# Swapping side chains in a minibinder against GrlR

The target was the negative regulator GrlR from Enterobacteriaceae.

Target sequence: MFDGIYNITFISNQNSFGEGILIKSNNSIAGGDIASVYQGSYSTDEVVLRVRRYNTDIPSVLGLEHDYELVIKIDDAITYDSDEINLSAYVKDNKNLTLDIYVKFIESLSVTS

Starting binder: SEEEIEKYREEYEKSLEIFLEFLEEQGMVEEFPDPKEFKEEIRKYWQKMVEDRLKELEEILKKREKN

Co-folded model of the target and the binder:
Amino acid sequence: MFDGIYNITFISNQNSFGEGILIKSNNSIAGGDIASVYQGSYSTDEVVLRVRRYNTDIPSVLGLEHDYELVIKIDDAITYDSDEINLSAYVKDNKNLTLDIYVKFIESLSVTS
Amino acid sequence: SEEEIEKYREEYEKSLEIFLEFLEEQGMVEEFPDPKEFKEEIRKYWQKMVEDRLKELEEILKKREKN
Repeated sequence: MFDGIYNITFISNQNSFGEGILIKSNNSIAGGDIASVYQGSYSTDEVVLRVRRYNTDIPSVLGLEHDYELVIKIDDAITYDSDEINLSAYVKDNKNLTLDIYVKFIESLSVTS
Repeated sequence: SEEEIEKYREEYEKSLEIFLEFLEEQGMVEEFPDPKEFKEEIRKYWQKMVEDRLKELEEILKKREKN
């Protein structure tokens, strides 16, 4: 997964839709949307994002009112030929809450440390 | 409906500053060669994302209100 800025689109199994920005630098991942921020570490198996809601006036996409961890499955066969990558995710404490995440690369950042 | 869209735009402007502060707290800004340019690129894509989303939302809300 290249370091840079990504647009993300996520659709929950609760029929909620959201859009956000995600930044990867080496093994660090950070992102946010209009209601929440997320932070985690990249690995080849899965990514665990800690999600923190900061705007309680906007409903969360998963309907959760507390902080949670999102487990995102990483496929080794991810291709960089397409504009968009589809990933599956679930809430660590509740596997019945799932997200389909569509990740689109926007811009490479020249950071190699 | 138009009032709801305008309120959404105002919320988005507030959330951008919170997001940028969050990135600084995580050390993401300092990992890039030009932190000032990095923040401007993030601001640019954030604003574009929200503008595109607002246009879609306006169309959906207008159709739902009439159907």

All structures and binding effects described here were predicted by computation rather than measured.

## Round 1: alanine in place of Ser15, leucine in place of Phe19

This variant was predicted to bind about as well as the starting design, which remained the baseline. In the binder's first helix, Ala15 kept serine's contact with target Ile34 but lost Tyr54. Phe19 had covered target Ile21, Ile23, Gly31 and Gly32, whereas the smaller leucine reached only Gly31. The contacts did not explain why these losses were tolerated.

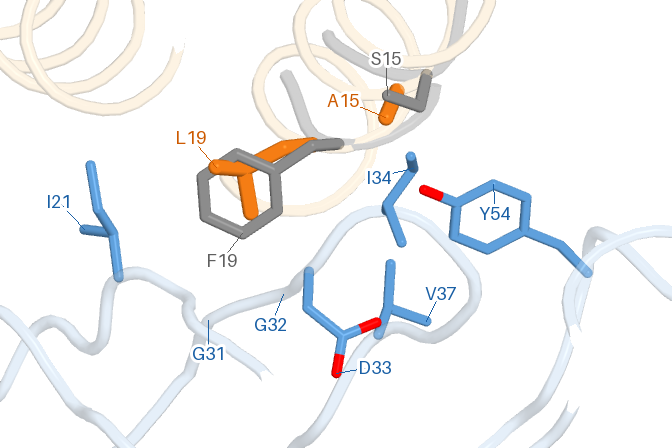
The Ala15 and Leu19 swaps near target Gly31, Ile34 and Tyr54, with old side chains gray, new ones orange and target residues blue. These views use one predicted model apiece and draw its polar contacts as dashes; only those that persist from model to model count as bonds in the text.

## Round 2: arginine in place of Asp52

The Arg52 variant was expected to gain affinity and became the baseline. Asp52, in the second helix, had made no lasting target contact, while arginine formed a salt bridge with target Glu19. A longer, positive side chain probably suited this acidic neighbor. Binder Glu25 also paired with the target's own Arg52.

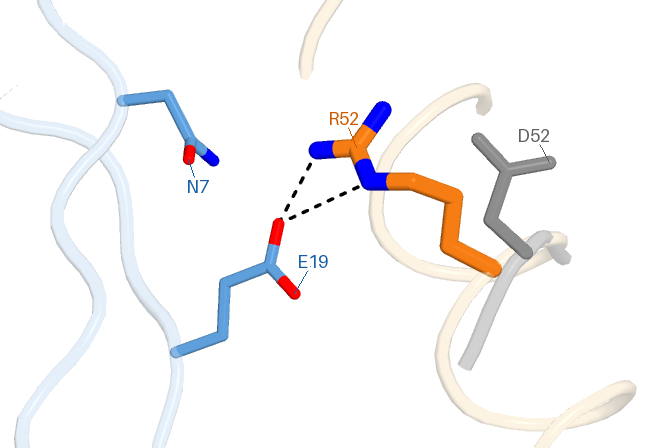
The Arg52 swap near target Asn7 and Glu19.

## Round 3: asparagine in place of Glu41, lysine in place of Trp46

Once these second-helix swaps were made, the modelled interaction was severely undermined, and both were dropped. Glu41 had sat near the like-charged target Glu107, and Trp46 had rested on target Ile21, Gly32 and Asp33. The variant could not be placed reliably, so loss of the broad aromatic ring was only a plausible cause.

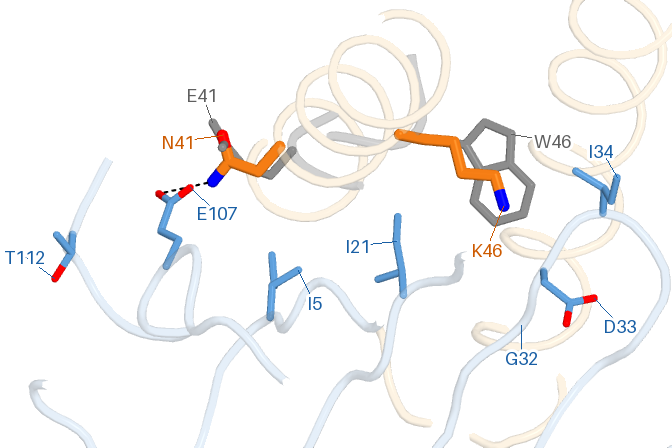
The Asn41 and Lys46 swaps with target Ile21, Gly32, Asp33 and Glu107.

## Round 4: methionine in place of both Tyr12 and Phe38

These swaps rendered the binder less potent in predicted binding, so the baseline stood. Met12 preserved the first helix's contact with target Ile34. In the second helix, Met38 held target Ile23 but lost Leu109. Flexible chains may have filled these hydrophobic sites less well than rings.

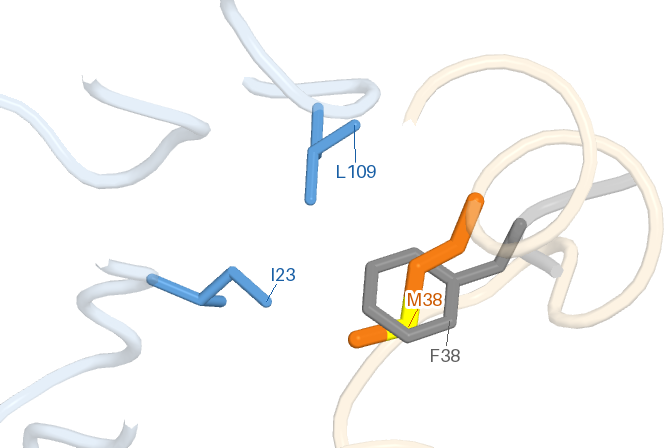
The Met38 swap near target Ile23 and Leu109.

## Round 5: glutamine in place of Glu31, serine in place of Pro33, alanine in place of Glu41

This variant was predicted to bind more avidly and became the baseline. In the binder's loop, Gln31 retained a hydrogen bond to target Ser25 and added backbone bonds with Thr112. Pro33 had simply leaned on target Thr112, whereas Ser33 bonded to the backbone of target Ser110 through both backbone and side chain. Unlike proline, serine has an amide hydrogen and a hydroxyl to offer.

Ala41 removed a negative charge near target Glu107, although binder Glu37 now approached it. No swap could be credited alone.

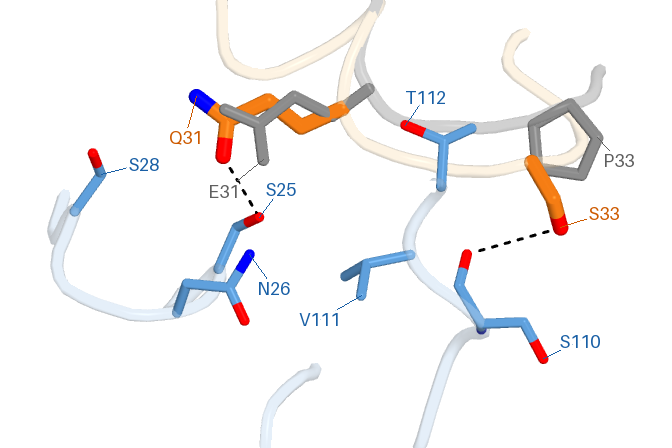
The Gln31 and Ser33 swaps near target Ser25, Ser110 and Thr112.

## Round 6: lysine in place of Ser33, methionine in place of Arg53

This variant was expected to lose affinity and was set aside. Lys33 kept the backbone pairing with target Ser110 but lacked the hydroxyl's bond. In the second helix, Met53 touched target Ile34, giving up arginine's contact with Phe17 and salt bridge with Glu19. Either polar loss could have mattered.

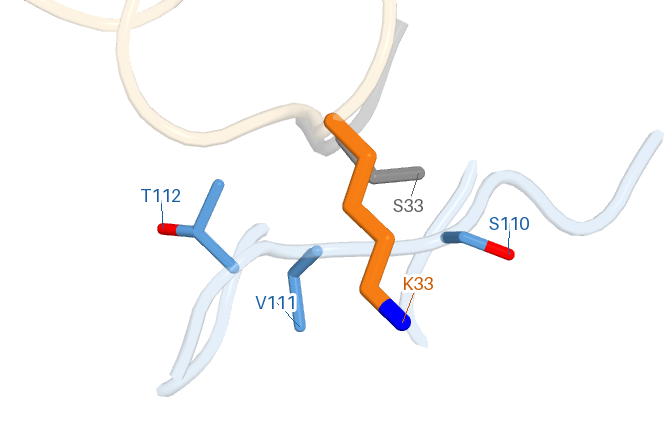
The Lys33 swap near target Ser110, Val111 and Thr112.

## Round 7: arginine in place of Lys14, valine in place of Ile42

With these swaps made, the computed interaction was strengthened, and both were carried forward. Neither residue at first-helix position 14 engaged the target steadily. In the second helix, Val42 only grazed target Ile5 and Ile23, against which isoleucine had nestled. The contacts left the gain unexplained.

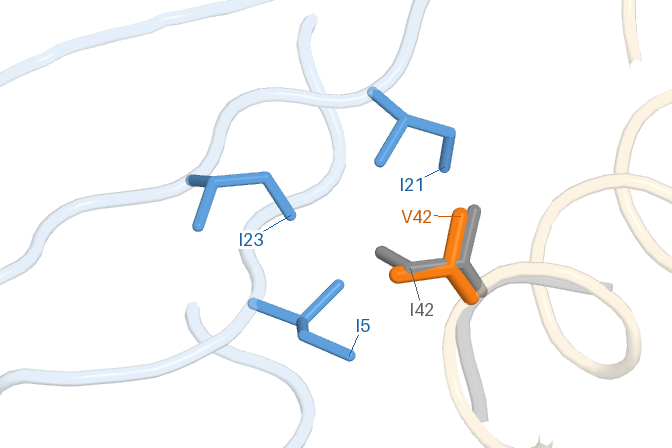
The Val42 swap near target Ile5, Ile21 and Ile23.

## Round 8: valine in place of Tyr12, aspartate in place of Phe22, tyrosine in place of Arg53

The trio made predicted binding less potent and was discarded. Phe22, in the first helix, had spanned target Val37, Tyr38 and Gln39. Aspartate kept only Val37 but gained a salt bridge with target Arg52. Val12 scarcely reached target Ile34, and Tyr53 left target Phe17 and Glu19 for Ile34. The new charge pair apparently could not offset these losses.

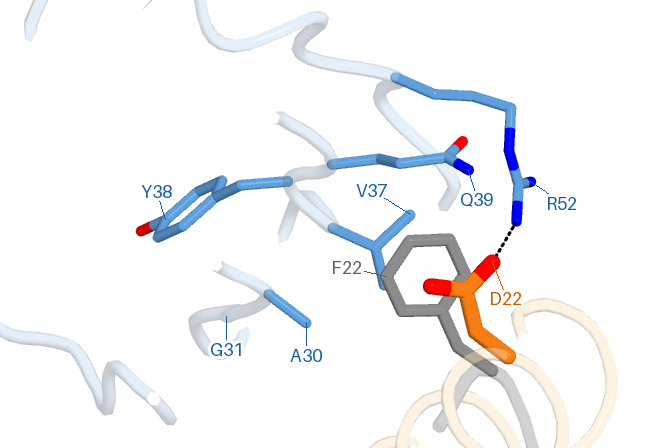
The Asp22 swap near target Val37, Tyr38, Gln39 and Arg52.

## Round 9: tyrosine in place of Glu11, glycine in place of Ser15

This first-helix variant was predicted to bind more avidly and became the baseline. Glu11 had hydrogen-bonded to target Asn55 but lay near the negative Asp57. Tyrosine bonded to Asp57 instead and lay against target Ile34, Asn55 and Ile58. Gly15 surrendered serine's hydrogen bonds to target Ile34 and Tyr54. Relieved repulsion and broader packing may have outweighed that loss.

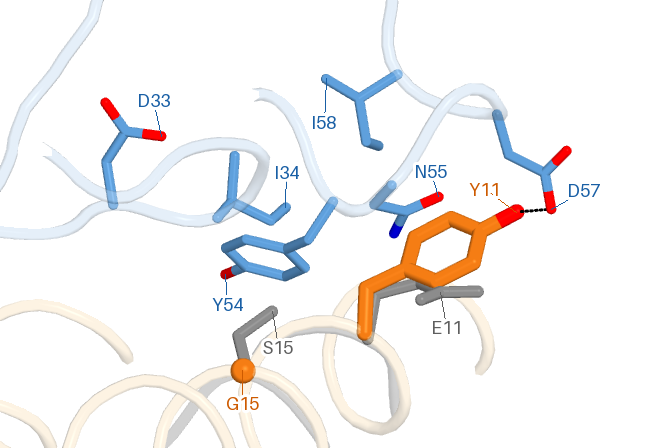
The Tyr11 and Gly15 swaps near target Ile34, Tyr54, Asn55 and Asp57.

## Round 10: isoleucine in place of Met28, phenylalanine in place of Trp46, arginine in place of Lys63

This variant was expected to lose much affinity and was not kept. In the loop, Met28 had touched target Ile23, Ser28 and Ala30, but isoleucine reached only Ala30. The smaller ring of Phe46 lost target Gly32, while position 63 stayed unengaged. Binder Tyr8 and Tyr11 also shed contacts, suggesting a looser overall fit.

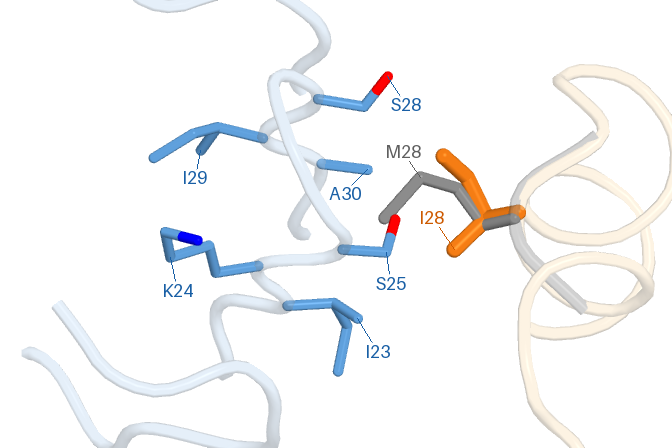
The Ile28 swap near target Ile23, Ser28 and Ala30.

## Round 11: glutamate in place of Tyr12

Once Glu12 was introduced, the modelled interaction was greatly undermined, so tyrosine stayed. Its ring had rested on target Ile34, which glutamate hardly reached. A carboxylate probably made a poor partner for this hydrophobic residue, and a new salt bridge between binder Lys44 and target Glu107 did not compensate.

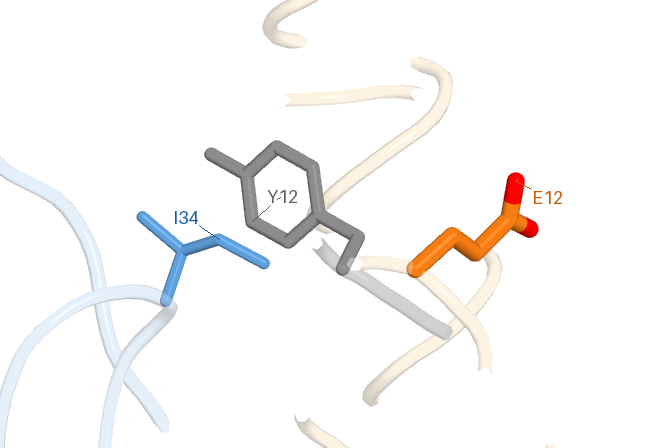
The Glu12 swap beside target Ile34.

## Round 12: isoleucine in place of Tyr8, aspartate in place of Ser33, lysine in place of Arg52

These swaps lowered predicted binding potency and were dropped. In the first helix, Ile8 lost most of tyrosine's contact with target Ile34 and Ile58. Asp33 redirected the side-chain hydrogen bond from target Ser110 to Thr112. Lys52 maintained the salt bridge with target Glu19, but binder Arg53 lost its own. Any of these changes might have contributed.

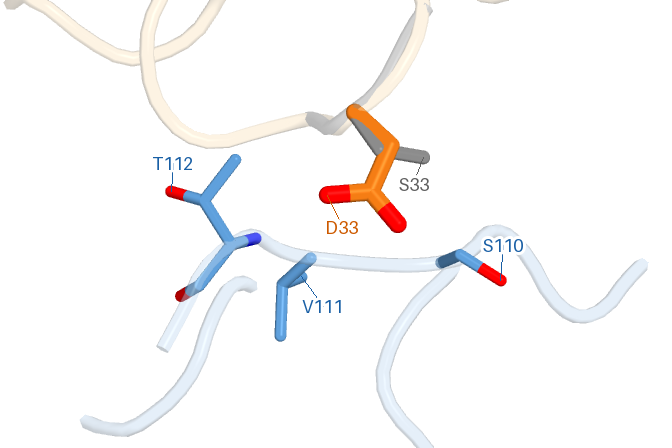
The Asp33 swap near target Ser110 and Thr112.

## Round 13: isoleucine in place of Met28, arginine in place of Glu58

This variant was predicted to bind about as well as the baseline, which was retained. Ile28 again reached only target Ala30, and second-helix position 58 had no stable partner before or after. Ile28 therefore seemed tolerable, making Phe46 the likelier, though unproven, liability in round 10.

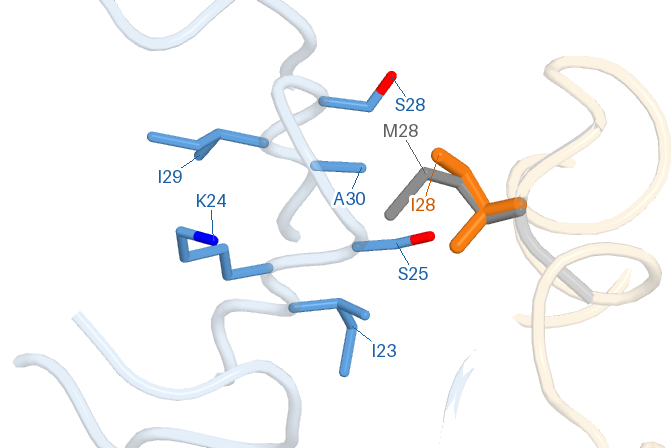
The Ile28 swap with target Ile23, Ser28 and Ala30.

## Round 14: asparagine in place of Gln26, isoleucine in place of Met28, glycine in place of Ser33

This variant was expected to lose affinity, leaving the baseline unchanged. At the first helix's end, Asn26 added a hydrogen bond to target Gln39, which glutamine had merely touched. Ile28 behaved as before. Gly33 kept only the backbone pairing with target Ser110, and its missing hydroxyl or greater flexibility may have been costly.

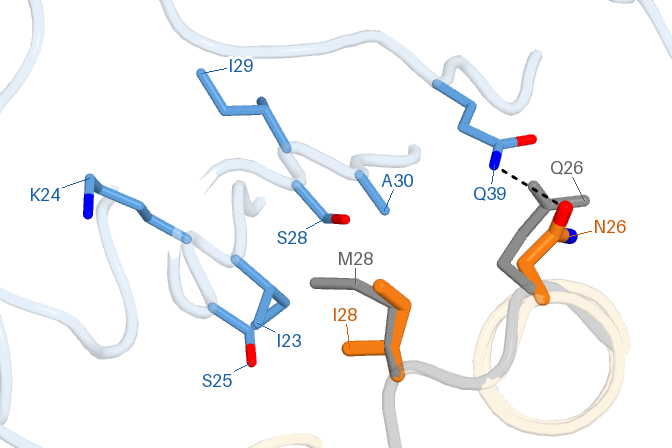
The Asn26 and Ile28 swaps near target Ala30 and Gln39.

## Round 15: isoleucine in place of Glu4, asparagine in place of Gln26, isoleucine in place of Met28

After these swaps, the computed interaction was strengthened, giving a new baseline. Asn26 again bonded to target Gln39 and Ile28 met target Ala30, while first-helix position 4 remained without a steady partner. Binder Gln31 gained a hydrogen bond to the target's Asn26, and binder Phe38 reached target Ile5. The contrast with round 14 suggested that Ser33 mattered, although Ile4 could have helped indirectly.

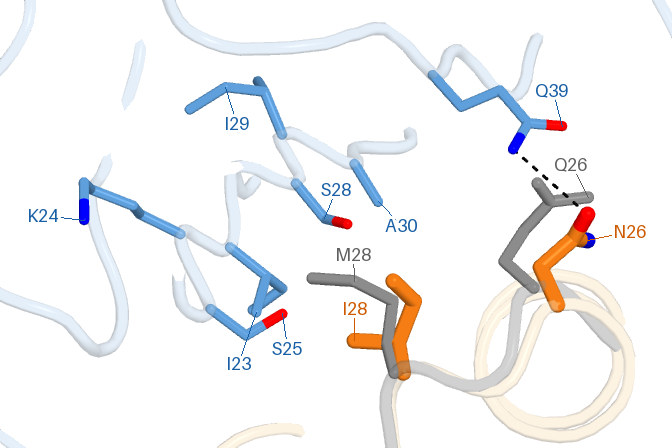
The Asn26 and Ile28 swaps with target Ile23, Ala30 and Gln39.

## Round 16: aspartate in place of Leu23, phenylalanine in place of Tyr45

This pair rendered the binder far less potent in predicted binding and was rejected. Leu23, in the first helix, had pressed against target Ile23, whereas aspartate only brushed Ala30. In the second helix, Phe45 kept tyrosine's packing but lost its hydrogen bond to target Glu107. Placing a charge beside a hydrophobic patch was plausibly the larger cost, though neither swap was tested alone.

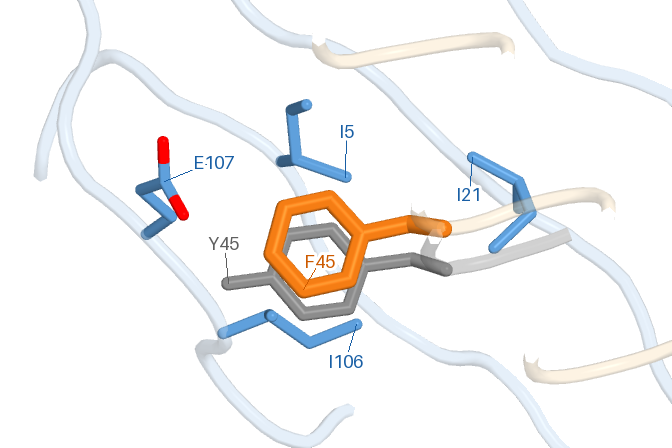
The Phe45 swap near target Ile5, Ile106 and Glu107.

## What the predictions favored

The best design came from round 15 and was predicted to bind far better than the start, in a confidently modelled complex. It carried the new residues Ile4, Tyr11, Arg14, Gly15, Asn26, Ile28, Gln31, Ser33, Ala41, Val42 and Arg52.

Final binder: SEEIIEKYREYYERGLEIFLEFLEENGIVEQFSDPKEFKEAVRKYWQKMVERRLKELEEILKKREKN

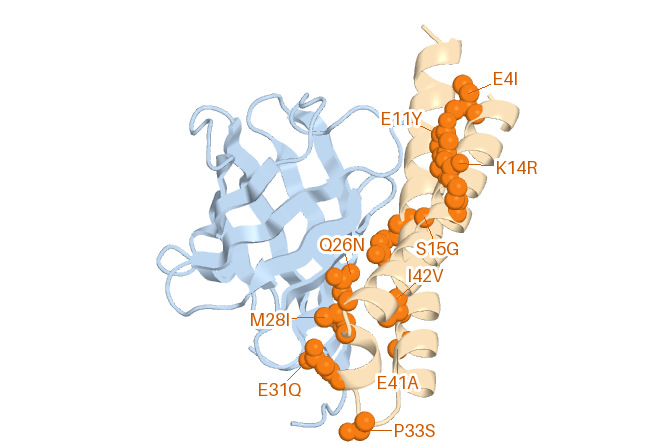
The final complex, with the target pale blue, the binder pale orange and changed side chains as orange spheres.

The clearest lessons came from single swaps: the predictions favored arginine over aspartate at binder position 52, facing target Glu19, and tyrosine over glutamate at 12, against target Ile34.

Combined swaps more tentatively favored a broad aromatic and hydrophobic face. Binder Tyr8 and Tyr11 covered target Ile34 and Ile58, while binder Phe22 met target Val37. Binder Leu23 and Phe38 covered target Ile23, and binder Trp46 lay over target Gly32.

Around that face, the predictions favored well-placed polar groups: binder Gln31 and Ser33 bonding to the target's tail, binder Arg53 as a second partner for target Glu19, and the hydroxyls of binder Tyr11 and Tyr45 meeting target Asp57 and Glu107. They argued against charges at binder positions 12, 22, 23 and 46, a smaller ring at 46, and replacing Ser33 or Arg53.